Side-chain preferences of a minibinder against a Thermotoga flagellar protein

The starting design is an 82-residue minibinder that lies across the strands of its target, a flagellar protein from Thermotoga. All structures and binding outcomes described here are computed rather than measured.

Target sequence: MEYYTELVNAKDVIRPGQNVIVEVSAPEDLEGQYKSSVHDVDFEKRVLTLSMPSFRGRLVPLPRGTRCTVMILDSSAIYVFRTSVLESGRDEDGFPVTKVPFPGRLRKIQRRRFKRIKIFLEGTYRVASRDEPPKRFVTRDFSAGGMLMVVEDILTPEQIIYVTLDLDEDLKLKDHPARVVREAGALETGERMYGVEFLNVPPALERKLVSFVFKKEIEMRNKERSESE

Starting design: DVETIRLTAENGNTLYIEIKDGIFYVTQTVNGEIRTFSIPVAEAIAELRRQIFDEDGIDDDVTDDQIALIFIQRLEEYIERN

Predicted structure:
Amino acid sequence: MEYYTELVNAKDVIRPGQNVIVEVSAPEDLEGQYKSSVHDVDFEKRVLTLSMPSFRGRLVPLPRGTRCTVMILDSSAIYVFRTSVLESGRDEDGFPVTKVPFPGRLRKIQRRRFKRIKIFLEGTYRVASRDEPPKRFVTRDFSAGGMLMVVEDILTPEQIIYVTLDLDEDLKLKDHPARVVREAGALETGERMYGVEFLNVPPALERKLVSFVFKKEIEMRNKERSESE
Amino acid sequence: DVETIRLTAENGNTLYIEIKDGIFYVTQTVNGEIRTFSIPVAEAIAELRRQIFDEDGIDDDVTDDQIALIFIQRLEEYIERN
């Protein structure tokens, strides 16, 4: 299990009711960590309405211009951005609130469910909306939950593809659905890298994929020791 | 199981965290200086709860896993800020 960070679209992750921690480093009399929550969100204006932050049970109407770090808490991740207070006051229903602008993309910090290894695997994929021959890919990393693919074509986030991989005699993915979750750059060859997540993985297949990754990691570490003496 | 975190800030500072047997083992390089320390996960969580929540005001809606992510975020912010 590993921790990692990435940038994600705010519109995909901010929802009313999430717990929030607001951290203020200056001025000194406001320095601290405050408990809050997402009261409302305006994605068009990019304004987040927080319940008025509290410190040790006391509501604190942070003044306009107070710089802060906002951490939105989710079940498996936190989403982080820096901002400054637009206003503290009451909303139209009389609830005490603090409003902050937020950027279109947030830093996500989470635990990974599955260990990833850097490995070259060859496979093929098809785009779900097309009836054409499978296209080739190679991996840069692999886990029981997904992989980093190198492909010639341009893919788009949220696109569904169908992946075929022969991993071991008893372990094969055949036209297995996967979602494109991020673009990870381009190579000098013009090929592009995409992170994909496997969809609809049955528990038995998941266990086999976890075991495969573990086996390959041991093999790679033993090879490294051999070469280092 | 051992859990690891490796981060490099834009300013060149680095953070390495190994979580083993319920302990954070932290190595950070800030302005070329290497610092290491360790803290039990349970202790780090308890300290953060005191800093964020009042007295016995443990918020049942915020899990220990979420608090651990906040601890990691604070270490990351430290290397980015300094």
């Amino acid at each position: 299990m590993e921790y990692y960070t990435e940038l994600v679209n705010a519109k995909d992750v901010i929802r009313p009711g999430q717990n929030v921690i607001v951290e203020v480093s200056a001025p000194e009399d406001l320095e601290g960590q405050y408990k809050s929550s997402v009261h409302d969100v305006d994605f068009e204006k990019r304004v987040l309405t927080l319940s008025m932050p509290s410190f040790r049970g006391r509501l604190v109407p942070l003044p306009r211009g107070t710089r802060c770090t906002v951490m939105i808490l989710d079940s498996s991740a936190i989403y982080v951005f820096r901002t400054s207070v637009l206003e503290s006051g009451r909303d139209e229903d009389g609830f005490p609130v603090t409003k902050v602008p937020f950027p279109g993309r947030l830093r996500k910090i989470q635990r990974r469910r599955f260990k990833r290894i850097k490995i070259f695997l060859e496979g093929t994929y098809r785009v779900a909306s097309r009836d054409e021959p499978p296209k080739r890919f190679v991996t840069r990393d692999f886990s029981a939950g997904g992989m980093l693919m190198v492909v010639e074509d341009i893919l788009t986030p949220e696109q569904i593809i169908y992946v075929t991989l022969d991993l071991d005699e008893d372990l094969k993915l055949k036209d297995h659905p996967a979602r494109v979750v991020r673009e990870a750059g381009a190579l000098e060859t013009g090929e592009r890298m995409y992170g994909v997540e496997f969809l609809n993985v049955p528990p038995a297949l998941e266990r086999k994929l976890v075991s495969f990754v573990f086996k390959k990691e041991i093999e790679m570490r033993n090879k490294e020791r051999s070469e280092s003496e | 199981d051992v859990e690891t975190i490796r981060l490099t800030a834009e300013n060149g500072n680095t953070l390495y965290i190994e979580i083993k047997d319920g302990i954070f083992y932290v190595t950070q390089t800030v302005n070329g200086e290497i610092r290491t320390f360790s803290i039990p996960v349970a202790e780090a969580i308890a300290e953060l709860r005191r800093q964020i929540f009042d007295e016995d005001g443990i918020d049942d809606d915020v899990t220990d896993d979420q608090i651990a992510l906040i601890f990691i975020q604070r270490l990351e912010e430290y290397i980015e800020r300094n």

The binder's second helix supplies much of the interface. Its L69, I70 and Q73 cover a largely nonpolar surface that includes target M71, L73, I78 and I109, while its E76 and E77 pair with target R107 and R82. The binder's first strand lies against target Y3, and the loop between its helices reaches target K35 and R56. Below, residues belong to the binder unless marked as the target's. Each trial modifies the current lead, initially the starting design.

1. L7->F leaves computed binding about the same. Neither leucine nor phenylalanine at this first-strand position keeps a stable contact with the target. R74 loses its hold on target Q33 at no evident cost, and the mutation is not retained.

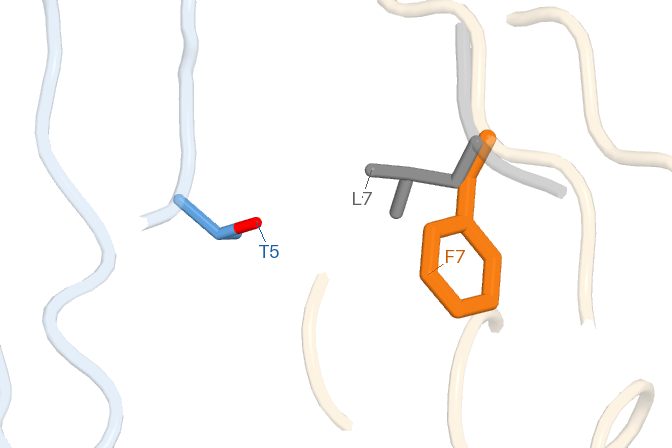
L7->F near target T5, with the old side chain in gray, the new one in orange and the target in blue. Dashes in these pictures mark polar contacts in a single prediction; only those that persist from model to model count as bonds in the text.

2. E3->D is predicted to be harmless but brings no gain. The shorter acid, also on the first strand, still rests against target M1 and Y3 and keeps the salt bridge to target R111, so either length appears to serve. E3 stays.

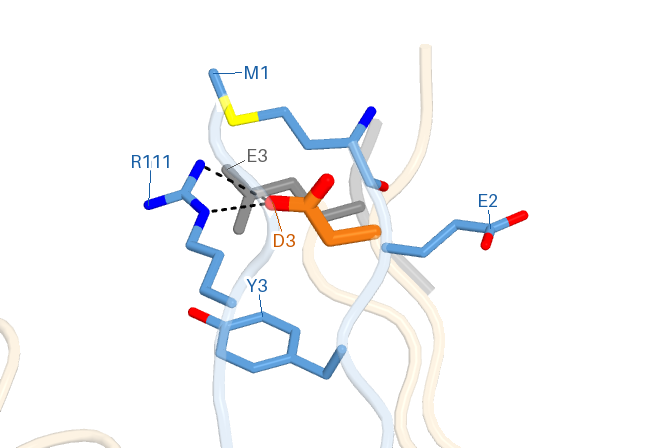
E3->D with target M1, E2, Y3 and R111.

3. With L7->H, computed binding hardly moves. Histidine finds no lasting partner on the target, which probably explains why a polar ring does as well here as a nonpolar side chain. The starting design remains the current lead.

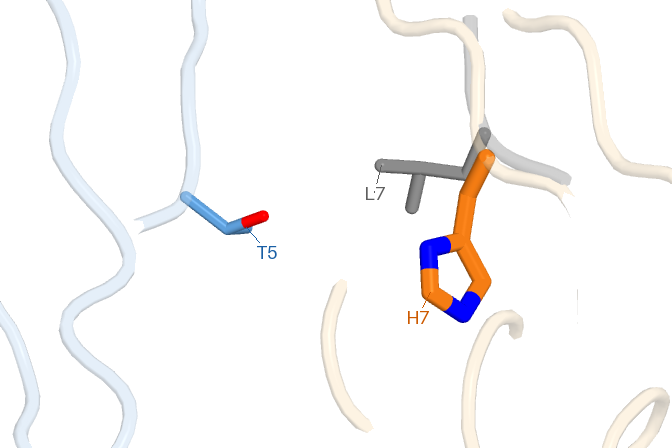
L7->H near target T5.

4. E76->W is expected to help. This second-helix position gives up its salt bridge to target R107 and instead lies against target T5, R107 and I109. A nonpolar residue may suit that patch better than an acid, although polar contacts also shift elsewhere, with E3 gaining a hydrogen bond to target Y3 and R74 pairing with target E23. The variant becomes the current lead.

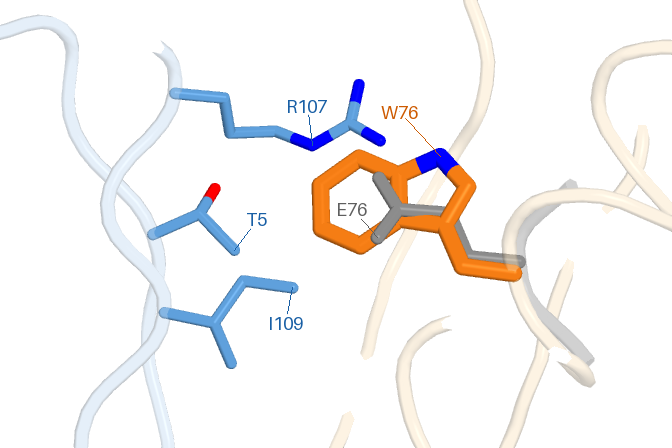
E76->W with target T5, R107 and I109.

5. I52->T is predicted to be neutral. In the first helix, isoleucine's packing against target I21 and Q33 gives way to a hydrogen bond with the latter, and E55 gains a salt bridge to target R56. These changes may offset each other, and I52 is kept.

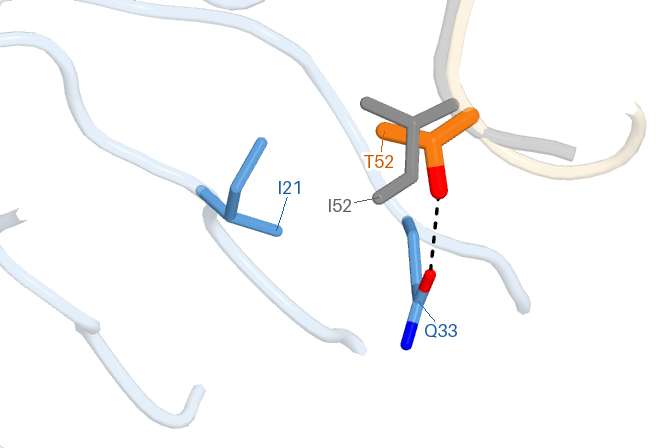
I52->T beside target I21 and Q33.

6. Computed binding goes down with E3->I + R81->H. Isoleucine still touches target M1 and Y3 but cannot make the glutamate's hydrogen bond to target Y3 or salt bridge to target R111. At the end of the second helix, H81 hydrogen-bonds to target R82, whereas R81 bonds to target S25. The lost charge pair is a plausible cause, but neither mutation is tested alone, and both are dropped.

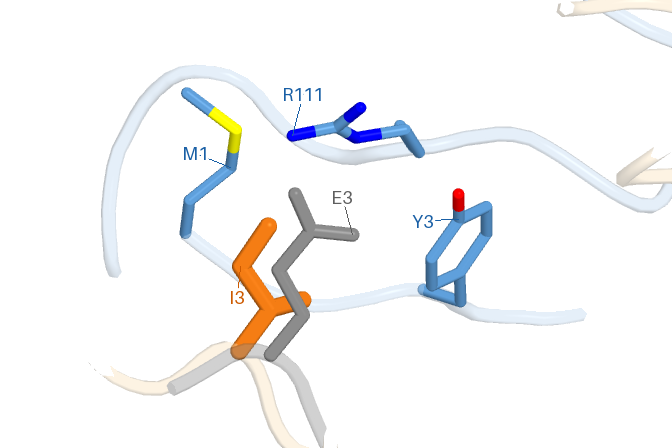
E3->I with target M1, Y3 and R111.

7. Q66->Y + E80->T is expected to hurt badly. In the current lead, Q66 hydrogen-bonds to the backbone of target D74, and E80 forms salt bridges with target R82 and R107. The variant cannot be placed reliably on the target, so its contacts are unknown. Replacing either polar anchor of the second helix could be responsible, and the pair is discarded.

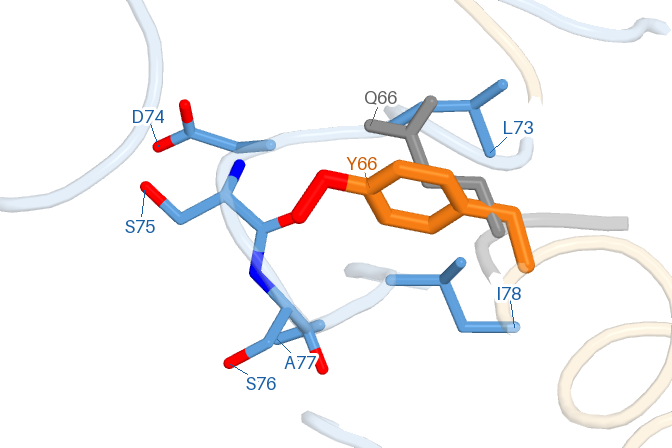
Q66->Y beside the target segment from L73 to I78.

8. L7->F, now alongside W76, makes little difference to computed binding. The ring settles against target T5, which leucine only grazes, while V62 loses contact with target N19. Extra packing here seems to offer little, and L7 remains.

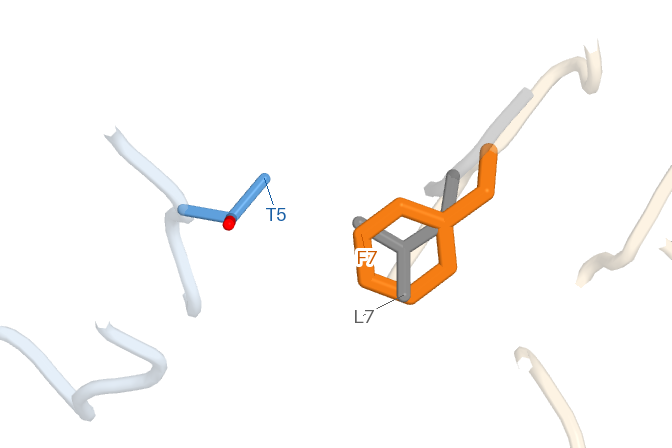
L7->F and target T5.

9. No appreciable change in binding is predicted for R74->Y. Tyrosine replaces a salt bridge from the second helix to target E23 with packing against target E23, Q33 and M71. The exchange appears roughly even and is not carried forward.

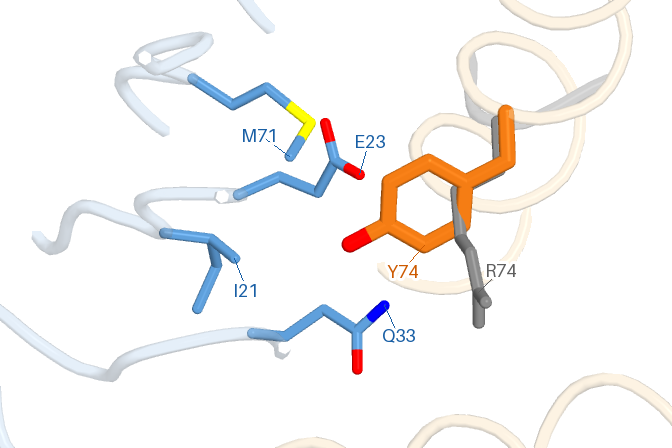
R74->Y with target I21, E23, Q33 and M71.

10. L69->H + R81->Y is predicted to be very harmful. L69 sits among target Y3, A77, I78 and Q110, where a polar ring could be costly to bury, and R81 hydrogen-bonds to target S25. With no trustworthy model of the new complex and both positions changed, the cause remains uncertain. The current lead stands.

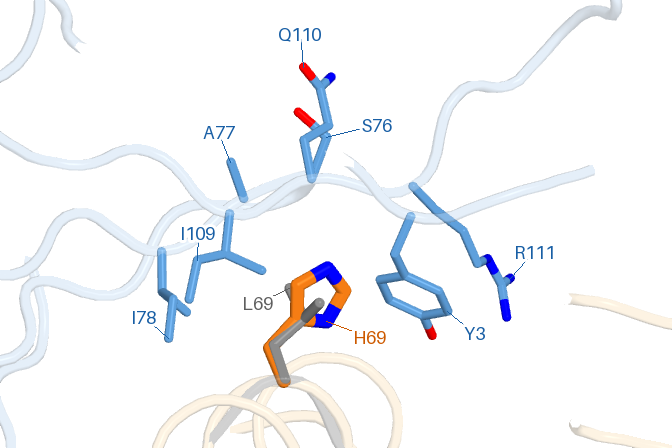
L69->H among target Y3, A77, I78, I109 and Q110.

11. Computed binding falls with L69->I. Isoleucine keeps target Y3 and I78 and reaches target I109, but loses target A77 and Q110. Since the two side chains are alike in size and hydrophobicity, shape probably matters here, and branching next to the backbone is also less favorable in a helix. Leucine is retained.

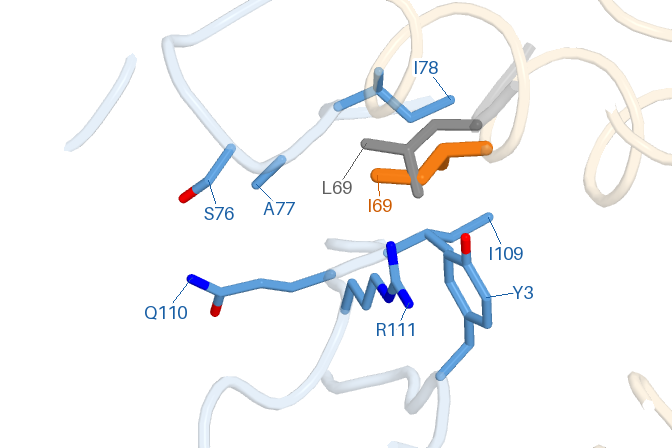
L69->I among target Y3, A77, I78, I109 and Q110.

12. I70->W is expected to hurt. The isoleucine, on the second helix, nestles against target M71 and L73, where tryptophan may be too bulky. The variant's placement is too uncertain to confirm this, and I70 stays.

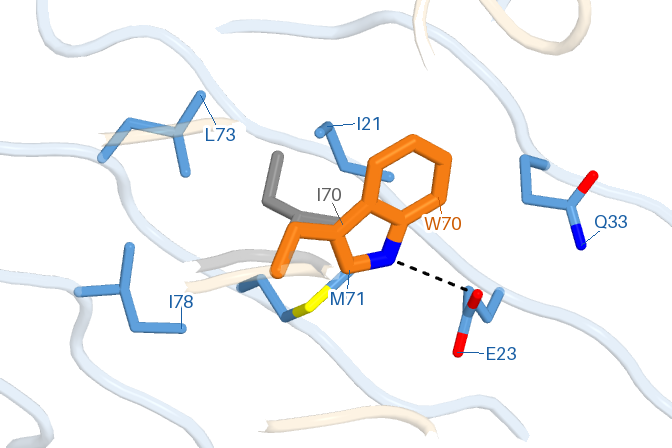
I70->W with target I21, M71, L73 and I78.

13. Computed binding goes up with D65->E + R81->D. Position 65, early in the second helix, only brushes target R111 with either acid. At position 81, a positive charge close to target R82 becomes a negative one that forms a salt bridge with it. Turning repulsion into attraction is a plausible explanation, although no variant separates the mutations. Both enter the current lead.

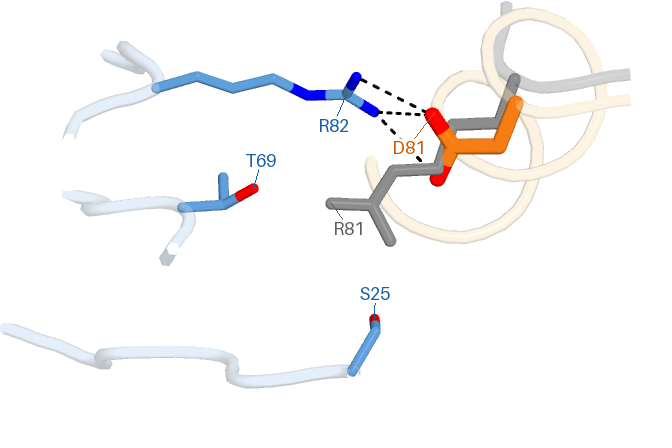
R81->D with target S25, T69 and R82.

14. E77->L is predicted to be harmful. Leucine still touches target T69 from the second helix, but forfeits the hydrogen bond to it and the salt bridge to target R82. Those interactions apparently outweigh the glutamate's unfavorable closeness to target E23, and E77 is kept.

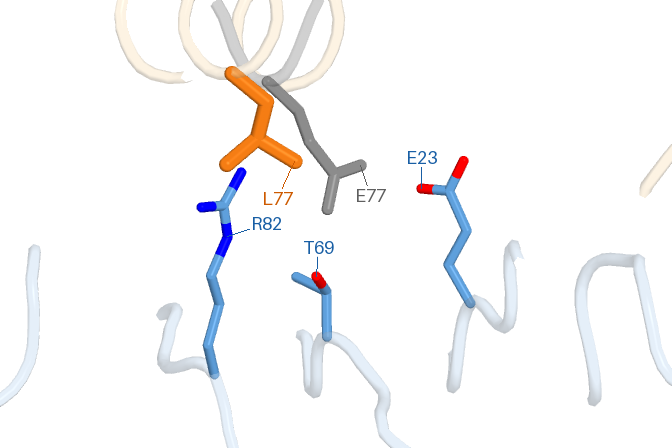
E77->L with target E23, T69 and R82.

15. I5->F is predicted to be helpful. Isoleucine meets only target Y3, whereas phenylalanine extends to target Y4 as well. The broader aromatic surface probably seats the binder's first strand more snugly, and the mutation joins the current lead.

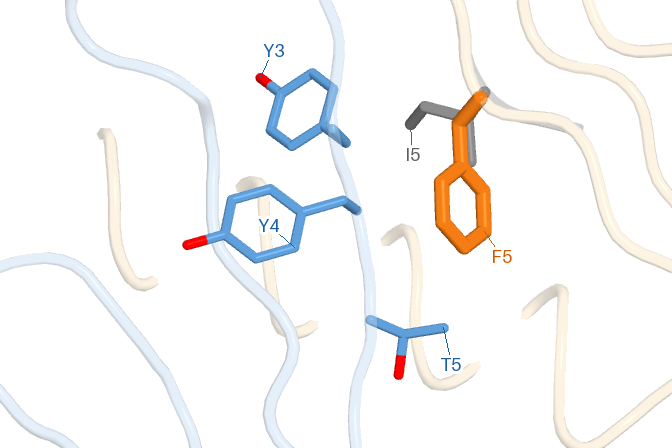
I5->F beside target Y3, Y4 and T5.

16. With W76->I, computed binding goes up. Isoleucine makes only glancing contact with target T5, R107 and I109, so its own contacts do not explain the gain. Elsewhere, E3 now presses against target R111 and Q73 against target M71, suggesting that a smaller nonpolar residue lets the rest of the interface settle. The mutation is carried forward.

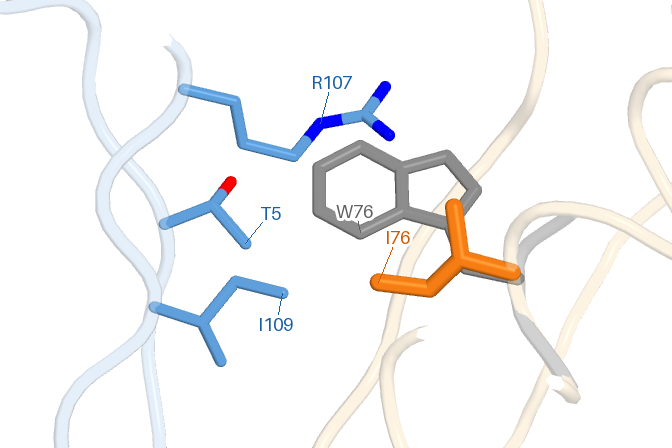
W76->I with target T5, R107 and I109.

The best design overall carries I5->F + D65->E + E76->I + R81->D relative to the start. It is predicted to bind far better, and its interface is modelled with confidence.

Final design: DVETFRLTAENGNTLYIEIKDGIFYVTQTVNGEIRTFSIPVAEAIAELRRQIFDEDGIDDDVTDEQIALIFIQRLIEYIEDN

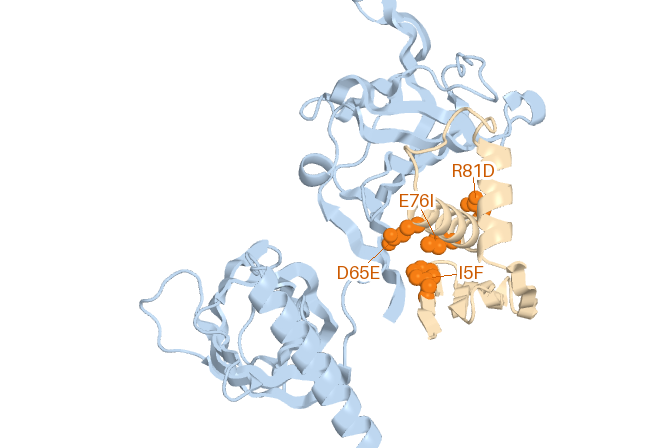
The final complex, with the target in pale blue, the binder in pale orange and side chains that differ from the start as orange spheres.

Against this target, the predictions favor a helix with closely fitted aliphatic side chains: leucine at 69, against target Y3, A77 and I78, and isoleucine at 70, against target M71 and L73. Around them, Q66 bonds to the backbone of target D74, and Q73 lies against target M71, V80 and I109. Acids at 77, 80 and 81 complement target R82 and R107, although only E77 is tested alone. Position 76 is the exception, preferring isoleucine to tryptophan and tryptophan to glutamate. On the first strand, the models favor phenylalanine at 5, beside target Y3 and Y4, and probably an acid at 3 for target R111. Positions 7, 52 and 74 tolerate the substitutions tried. The predictions argue against isoleucine at 69, tryptophan at 70 and leucine at 77, and, less certainly because they come from paired mutations, against histidine at 69 or removing the polar anchors at 3, 66 and 80.